The target was the tail fiber protein of Brucesealvirus, possibly just one domain of it: MIDLGKVKGEDAVVNSNHNGLLGMVTLNDKTCLQWGYFTITKGNTWERVNINVPYKDDNYNIQVTEYYVDGYKPVYIGNIDKAGFSVSTDGDIDAPGGKQNIYWFCIGVVE

The starting binder was a nanobody, numbered here sequentially along its chain: QVQLQESGGGLVQAGGSLRLSCAASGSISSDNYVGWYRQAPGKQREFVAISTPFVIAYAGSVKGRFTISRDNAKNTVYLQMNSLEPEDTAVYYCNVQKDFRNYWGQGTQVTVSA

Predicted complex (target, then binder):
Amino acid sequence: MIDLGKVKGEDAVVNSNHNGLLGMVTLNDKTCLQWGYFTITKGNTWERVNINVPYKDDNYNIQVTEYYVDGYKPVYIGNIDKAGFSVSTDGDIDAPGGKQNIYWFCIGVVE
Amino acid sequence: QVQLQESGGGLVQAGGSLRLSCAASGSISSDNYVGWYRQAPGKQREFVAISTPFVIAYAGSVKGRFTISRDNAKNTVYLQMNSLEPEDTAVYYCNVQKDFRNYWGQGTQVTVSA
């Protein structure tokens, strides 16, 4: 019988931290889930997004979704390395303050 | 808006030390990402050291030799580089992420002679 009423978090989760819109959870198999928020300030150029914890290499999954402020513009990812990636969008950004906001989420393996 | 200016680069013999500084025009705090990257001629930019709100981490090639630190009262980020090797020759860039935006410095040249 599997006892599902007790989860031994310290055996499965080796690190967990939340800091506002940022956070991360590292599991005992070195899988690391992390998330954050970023403001794109220019269109048609790449802007760096630093992640919370570096992965062992650049083979990690990245998901981004625009939080609507003004305009419906796509969000692109590129220039991936183990400490982050870049984002871009099309054209001039007409949002108040000249920005587009994104939520990002990553899954990968840490050292 | 944050503007970054690196200094402290130069020519040094292998085994030597340098300390890079990065002056920020705005305040930085422990909640901000600060980091150092480098790019050697003909190579891609590579991660060297970061201090995030969660961790301090180093590239494997510099771990134990380089130390990132900061003085938030002076809005300055440092990279102490010890036991320098010719393979550390590169332009070093300061990087700050603040208020969910990312900023880069212009870079400072480090050259390590055999």
């Amino acid at each position: 019988m599997i006892d599902l009423g007790k989860v031994k978090g310290e055996d499965a989760v080796v690190n967990s931290n939340h800091n506002g819109l940022l956070g991360m959870v590292t599991l005992n198999d070195k899988t690391c889930l992390q998330w954050g928020y970023f403001t794109i300030t220019k269109g048609n150029t790449w802007e760096r997004v630093n992640i919370n914890v570096p992965y062992k290499d650049d083979n990690y999954n990245i998901q981004v979704t625009e939080y609507y402020v003004d305009g419906y513009k796509p969000v692109y990812i590129g220039n991936i390395d183990k400490a982050g990636f870049s984002v871009s969008t099309d054209g001039d950004i007409d949002a108040p303050g000249g920005k587009q906001n994104i939520y990002w989420f990553c899954i990968g393996v840490v050292e | 808006q944050v503007q970054l200016q690196e200094s402290g680069g130069g020519l040094v013999q292998a085994g030597g030390s340098l300390r890079l500084s990065c002056a920020a025009s705005g305040s930085i705090s422990s909640d901000n990402y600060v980091g150092w990257y480098r790019q050697a001629p003909g190579k891609q930019r590579e991660f060297v050291a970061i201090s995030t709100p969660f961790v301090i981490a180093y590239a494997g090639s510099v771990k134990g030799r380089f130390t990132i630190s900061r003085d938030n009262a002076k809005n300055t980020v440092y990279l102490q580089m010890n036991s320098l090797e010719p393979e550390d020759t590169a332009v070093y860039y300061c990087n700050v992420q603040k208020d969910f935006r990312n900023y880069w410095g212009q870079g400072t040249q480090v050259t390590v002679s055999a």

All structures and binding outcomes here were predicted by computer, and none was checked by experiment.

The first step was D31Y/F54V. Asp31 in CDR1 had no steady contact, while Phe54 in CDR2 lay against the target's Asn17, Leu22, Met24 and Asn52. The variant was predicted to bind far worse and could not be placed reliably. Valine probably covered too little of that patch, though the new tyrosine may have contributed.

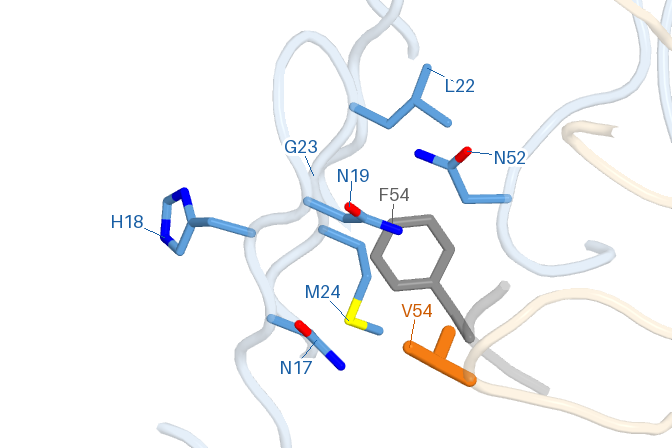
F54V laid onto the earlier pose, with the old side chain gray, the new one orange, and target residues including Leu22 and Met24 blue. Here and below, any dashes link polar atoms that lie close in one sampled model; a bond that most other predictions lack is treated as absent in the text.

Next came I50W/P53A/F100R. In CDR2, Ile50 touched the target's Pro54 and Pro53 made no lasting contact. Phe100 in CDR3 rested on target Leu21, Leu22, Tyr37 and Phe38, with a backbone hydrogen bond to Thr39. The modelled interface deteriorated sharply, leaving no credible pose. A charged arginine seemed ill suited to such greasy neighbours.

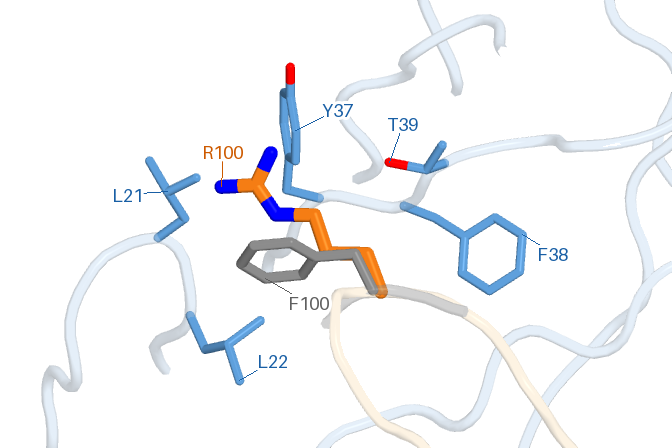
F100R laid onto the earlier pose, by target Leu21, Leu22, Tyr37 and Phe38.

I50V/F54Y/N95R revisited Ile50 and Phe54 and replaced CDR3's Asn95, which hydrogen-bonded to the target's Asn50. It underperformed badly in silico, with no dependable placement. Arginine may have been too long for that short polar link, or the hydroxyl unwelcome at 54.

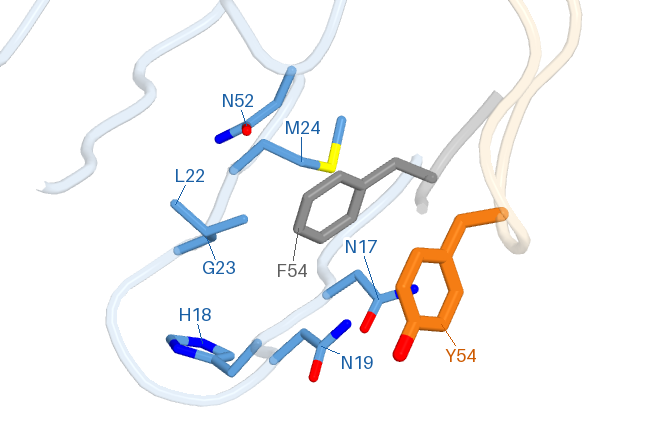
F54Y laid onto the earlier pose, near target Asn17, Leu22 and Met24.

D31Q/F100Y changed the idle Asp31 and the ring lying on the target's leucines and aromatics. This design was expected to be a stronger binder and became the parent sequence. Gln31 hydrogen-bonded to target Asn19, while Tyr100 preserved the phenylalanine's packing and backbone bond. The added bond was a plausible source of the gain, although neither mutation was tried alone.

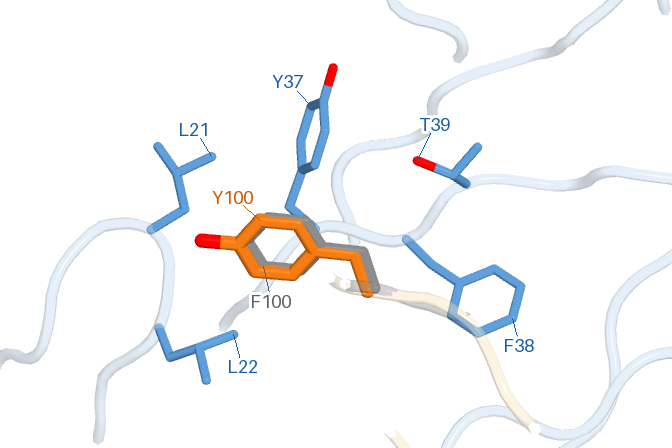
F100Y among target Leu21, Leu22, Tyr37, Phe38 and Thr39.

The following step was Q31N/Y33F/N102P. Gln31 held target Asn19. Tyr33 in CDR1 touched target Leu22, Asn50, Ile51 and Asn52, hydrogen-bonding to the last, and Asn102 in CDR3 met target Phe38 and Arg48. Predicted binding fell steeply, and no pose was convincing. Proline restricts the backbone and may have distorted CDR3.

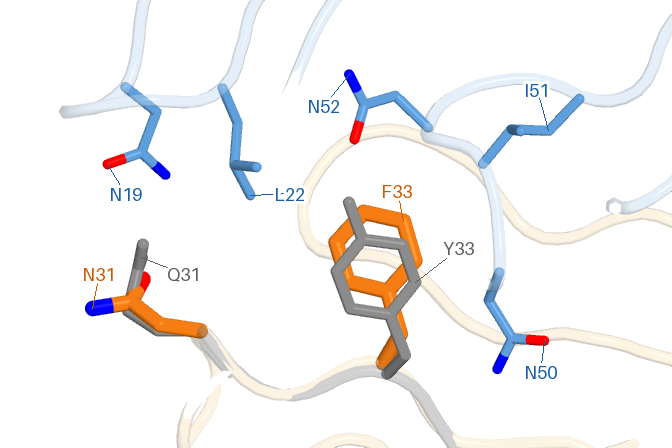
Y33F and Q31N laid onto the earlier pose, near target Asn19 and Asn52.

Y33F/R101V/N102P combined two of those mutations with replacement of CDR3's Arg101, which touched target Thr41. The variant underperformed the parent sequence in silico. Phe33 kept its packing but lacked the hydrogen bond, Val101 met target Thr39, and Pro102 lay on target Phe38 and Thr41. New bonds formed elsewhere, but lost packing by binder Phe54, Gln97 and Tyr100 may have outweighed them.

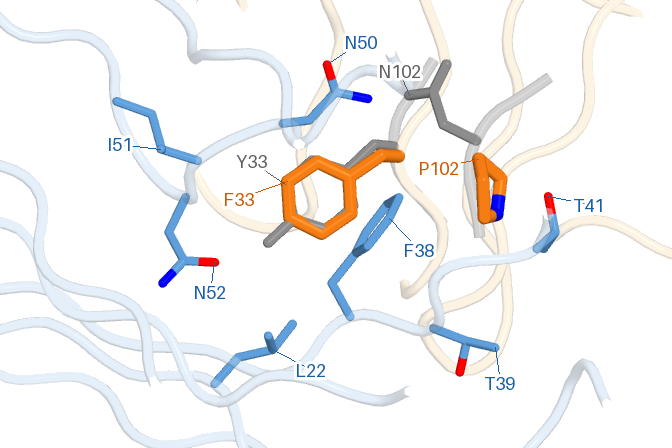
Y33F and N102P with target Phe38, Thr41, Asn50 and Asn52.

Q31N/N32D/Y33F stayed within CDR1, altering the partners of target Asn19 and Asn52 and the non-contacting Asn32 between them. The modelled interface improved, and this became the parent sequence. Asn31 still bonded to target Asn19, Asp32 touched nothing steadily, and Phe33 packed on target Leu22, Asn50 and Asn52. The contacts did not explain the gain, but the hydroxyl at 33 was evidently dispensable here.

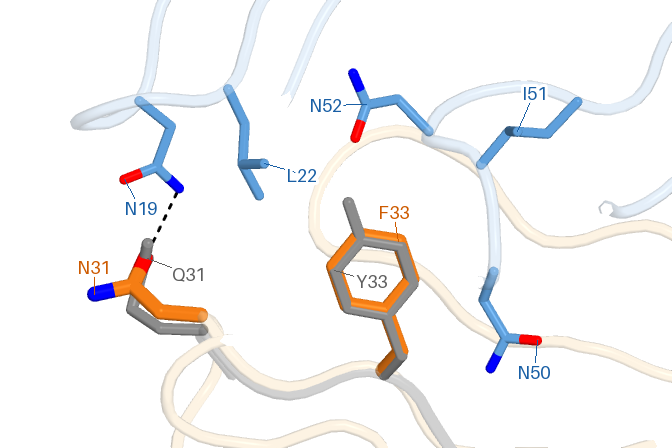
Y33F and Q31N beside target Asn19, Leu22, Asn50 and Asn52.

In N31D/F33Y/N102P, Asn31 and Phe33 started with those contacts, while Asn102 touched target Phe38 and Arg48 and bonded to the arginine's backbone. The result was expected to be a much weaker binder. Asp31 kept the bond to target Asn19 and Tyr33 regained one to target Asn52. Pro102, however, touched only target Phe38, and binder Gln97 stopped packing on target Asn50, suggesting a loosened CDR3.

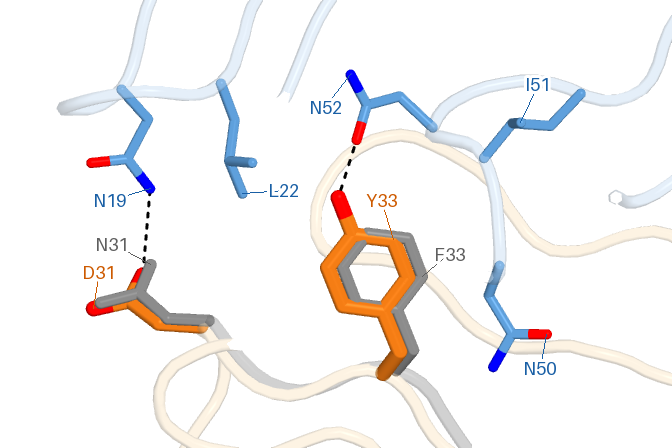
F33Y and N31D with target Asn19, Asn50 and Asn52.

S30D/A57S/N102P changed Asn102 alongside CDR1's Ser30, which had no steady partner, and CDR2's Ala57, which sat on target Pro54. It was predicted to bind far worse. Asp30 stayed out of contact and Ser57 kept its neighbour, but Pro102 again lost target Arg48. Binder Ile50 and Gln97 both stopped packing on target Asn50, though Gln97 gained a hydrogen bond there. The repeated pattern cast suspicion on proline in this setting.

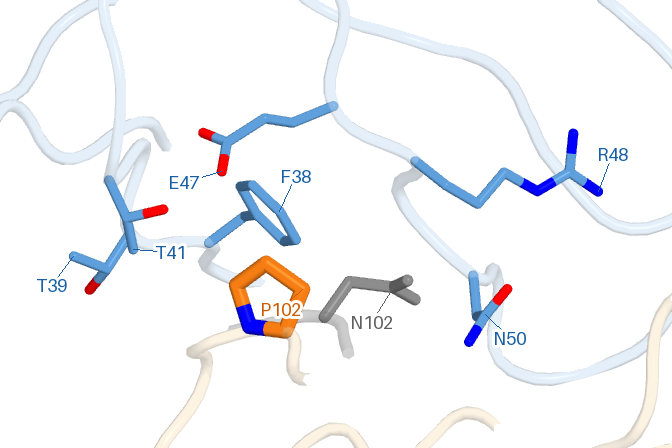
N102P near target Phe38, Arg48 and Asn50.

N31D/T52S/N95V altered three hydrogen-bonding residues: Asn31 reached target Asn19, CDR2's Thr52 touched target Asn52 and bound its backbone, and Asn95 reached target Asn50. The modelled interface deteriorated markedly. Asp31 and Ser52 kept their bonds, but serine lost the packing and Val95 only grazed its partner. Despite some new contacts, binder Phe33 and Tyr37 also lost packing. Removing the amide at 95 was a likely cost.

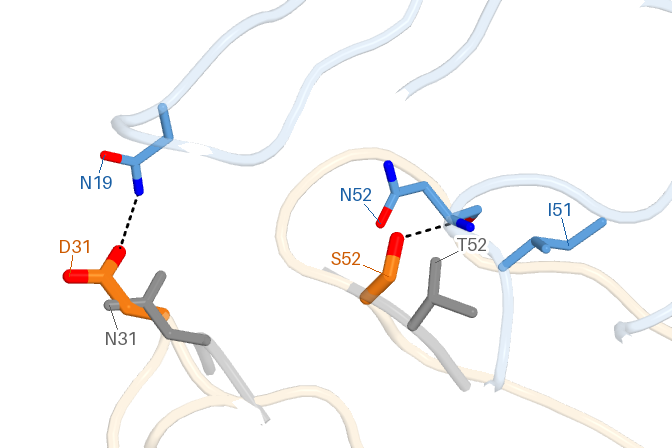
T52S and N31D beside target Asn19, Ile51 and Asn52.

T52Q/F54T/Y58T lay entirely in CDR2. Thr52 held target Asn52, Phe54 spanned target Asn17, Asn19, Leu22, Met24 and Asn52, and Tyr58 just brushed target Lys82. In silico it underperformed heavily and found no reliable pose. Glutamine may have overshot the backbone bond, while threonine offered little of a ring's surface.

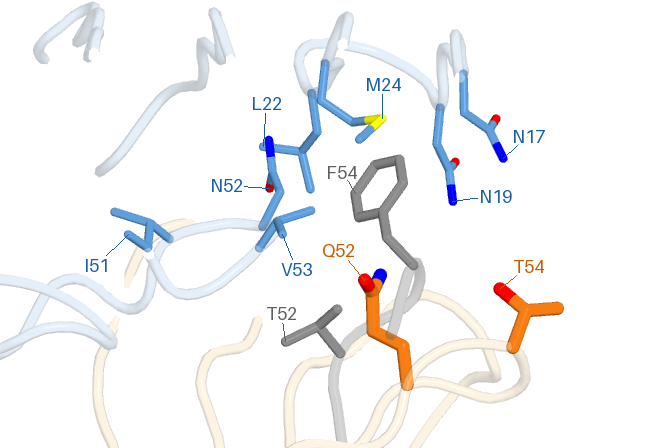
F54T and T52Q laid onto the earlier pose, near target Leu22, Met24 and Asn52.

I50N/T52N/N102H replaced the binder residues resting on target Asn50, Asn52 and Arg48, respectively. A far weaker binder was expected, and its placement was uncertain. Both Thr52 and Asn102 had bonded to the target's backbone, a geometry that other polar side chains might not reproduce.

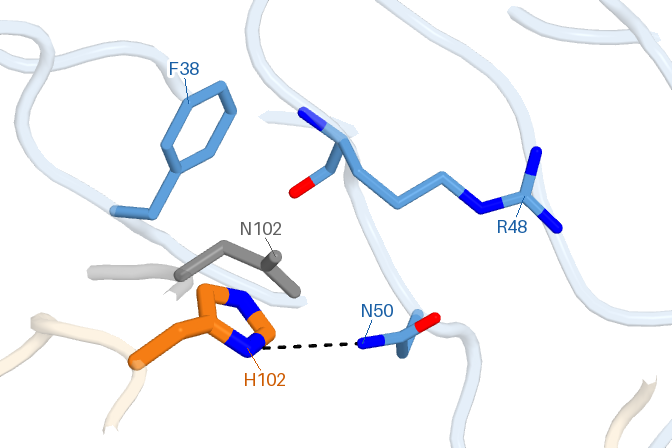
N102H near target Phe38, Arg48 and Asn50.

Then came F54E/R101Q/N102P. Phe54 covered the patch around target Leu22, Arg101 touched target Thr39 and Thr41 while sitting near the binder's own like-charged Lys99, and Asn102 held target Arg48. The variant was predicted to bind much worse, with no trustworthy pose. Any relief of repulsion was probably outweighed by putting a carboxylate against leucine and methionine, or by the proline.

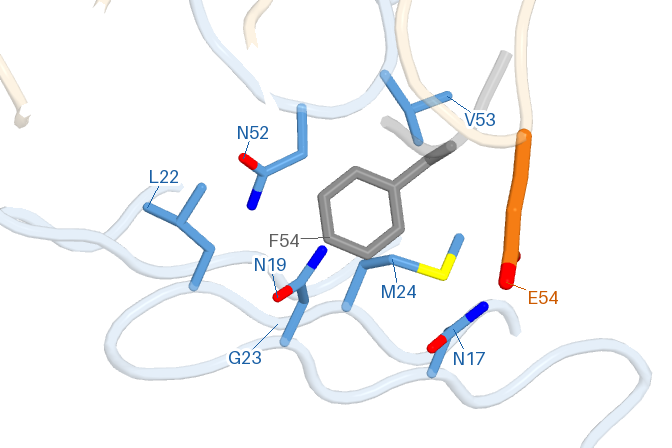
F54E laid onto the earlier pose, by target Asn17, Leu22 and Met24.

I50A/V55H/Y58M changed Ile50 on target Asn50, CDR2's Val55 on target Val53, and the marginal Tyr58. The modelled interface deteriorated so much that no pose stood out. A larger, more polar histidine may have spoiled the valine-to-valine contact.

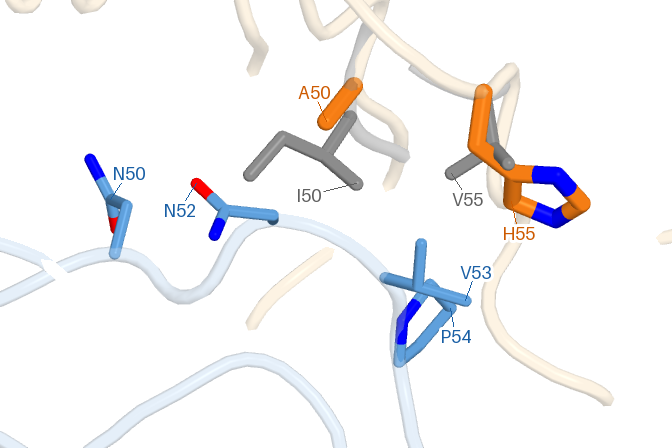
V55H and I50A with target Asn50, Val53 and Pro54.

V55Y/N95Q/Y100F involved Val55 again, Asn95 with its bond to target Asn50, and Tyr100 in its hydrophobic site. It fell far behind the parent sequence in silico and could not be positioned with confidence. Phenylalanine had occupied 100 in the starting complex, so bulk at 55 or extra length at 95 seemed likelier causes.

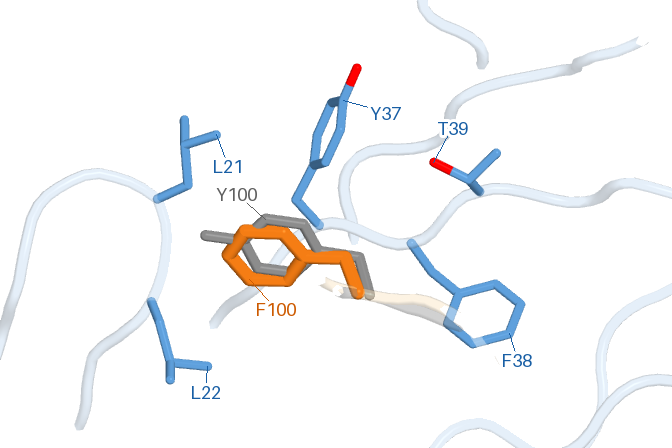
Y100F beside target Leu21, Leu22, Tyr37 and Phe38.

P53I/F54N replaced Pro53, which only skimmed target Asn19, and the broadly contacting Phe54. The design was expected to be a much weaker binder and had no settled pose. It gave up both the ring and a proline that may have shaped the loop presenting it.

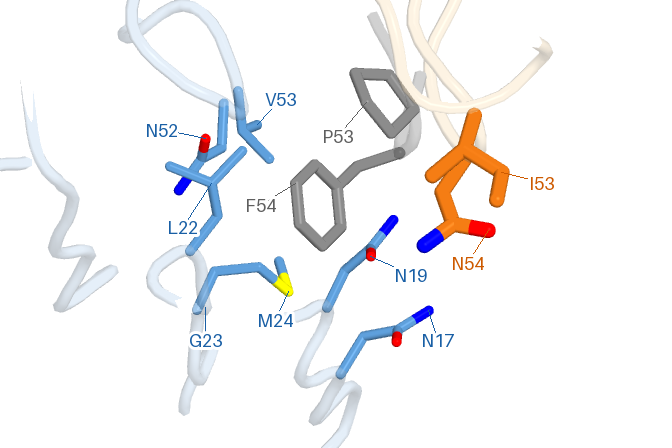
F54N and P53I laid onto the earlier pose, near target Asn19, Leu22 and Met24.

I50G/R101V/N102P changed Ile50 on target Asn50, Arg101 on target Thr39 and Thr41, and Asn102 on target Phe38 and Arg48. It outperformed the parent sequence in silico and took its place. Gly50 made no steady contact, Val101 touched target Thr39, and Pro102 lay on target Phe38 and Thr41. Binder Asn31, Pro53 and Phe54 gained packing on target Asn19, Leu22 and His18, respectively, while binder Phe33 and Phe47 lost some. The same CDR3 pair had appeared in an earlier setback, so context seemed to matter. Perhaps glycine let the binder settle differently.

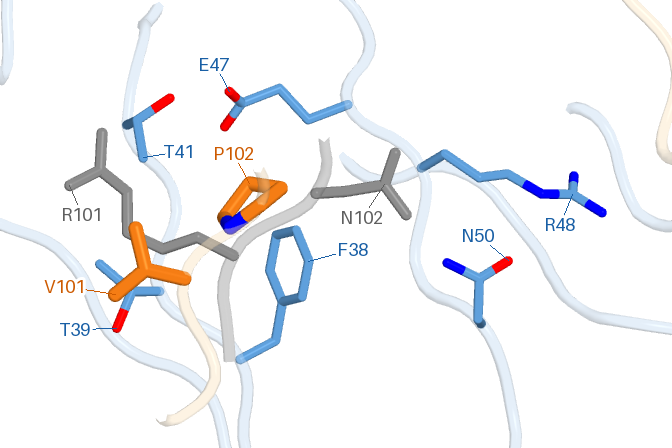
N102P and R101V with target Phe38, Thr39, Thr41 and Arg48.

F33Y/Y100F/P102N restored three starting residues. Phe33 had been touching target Asn50, Pro102 sat on target Phe38 and Thr41, and Tyr100 now added a hydrogen bond to the backbone of target Leu21. The modelled interface deteriorated greatly. Tyr33 gained nothing, Phe100 packed well but lacked that bond, and Asn102 recovered its bond to target Arg48. Binder Asn31 and Pro53 lost their new packing, so the recent gains may have depended on several residues together.

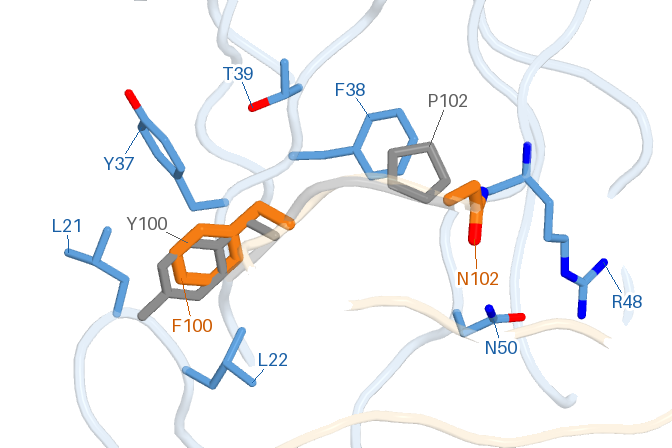
Y100F and P102N with target Leu21, Phe38, Thr39 and Arg48.

N31S/P53V/F54L altered Asn31, bonded to target Asn19, Pro53, resting on target Leu22, and Phe54, spread over target Asn17, His18, Asn19, Leu22 and Asn52. It was predicted to bind far worse, without a reliable pose. Serine may have been too short, and leucine a poor substitute for a flat ring.

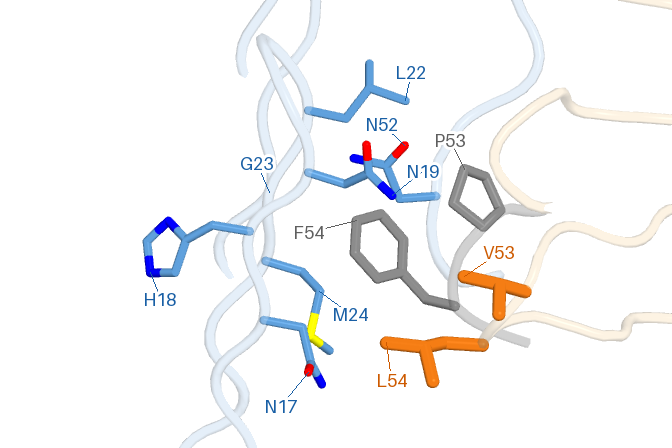
F54L and P53V laid onto the earlier pose, near target Asn17, His18, Asn19 and Leu22.

The best design overall thus carried D31N/N32D/Y33F/I50G/F100Y/R101V/N102P. It was predicted to bind far better than the start, with moderate confidence in its interface: QVQLQESGGGLVQAGGSLRLSCAASGSISSNDFVGWYRQAPGKQREFVAGSTPFVIAYAGSVKGRFTISRDNAKNTVYLQMNSLEPEDTAVYYCNVQKDYVPYWGQGTQVTVSA

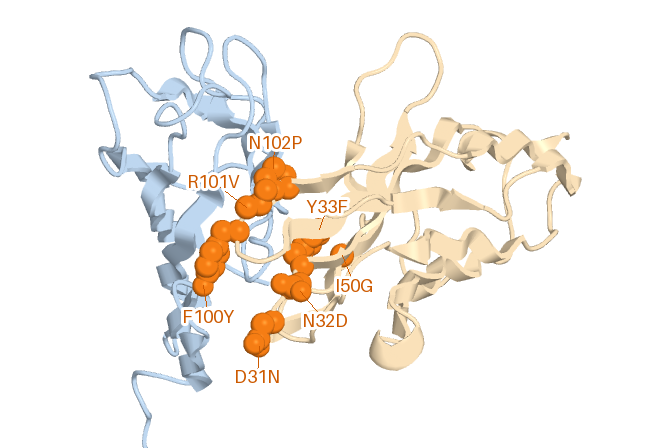
The final complex, with the target pale blue, the binder pale orange, and side chains differing from the start as orange spheres.

Taken together, the predictions favored two aromatic anchors on the binder: Phe54 across the patch from target Asn17 to Leu22, and Tyr100 against target Leu21, Leu22 and Tyr37, with its backbone paired to target Thr39. Around them they favored compact polar groups, with Asn31 on target Asn19, Thr52 on the backbone of target Asn52, and Asn95, Gln97 and framework Tyr37 bonding to target Asn50. Binder Phe33 packed on that same asparagine, while Pro53, Val55 and Ala57 supplied small nonpolar contacts with target Leu22, Val53 and Pro54.

The predictions argued against replacing binder Phe54, Thr52 or Asn95, enlarging Val55, or putting a charge at 100, although each of these changes came with other mutations. Pro102 was favored only alongside Gly50 and Val101, so those three were best kept as a set.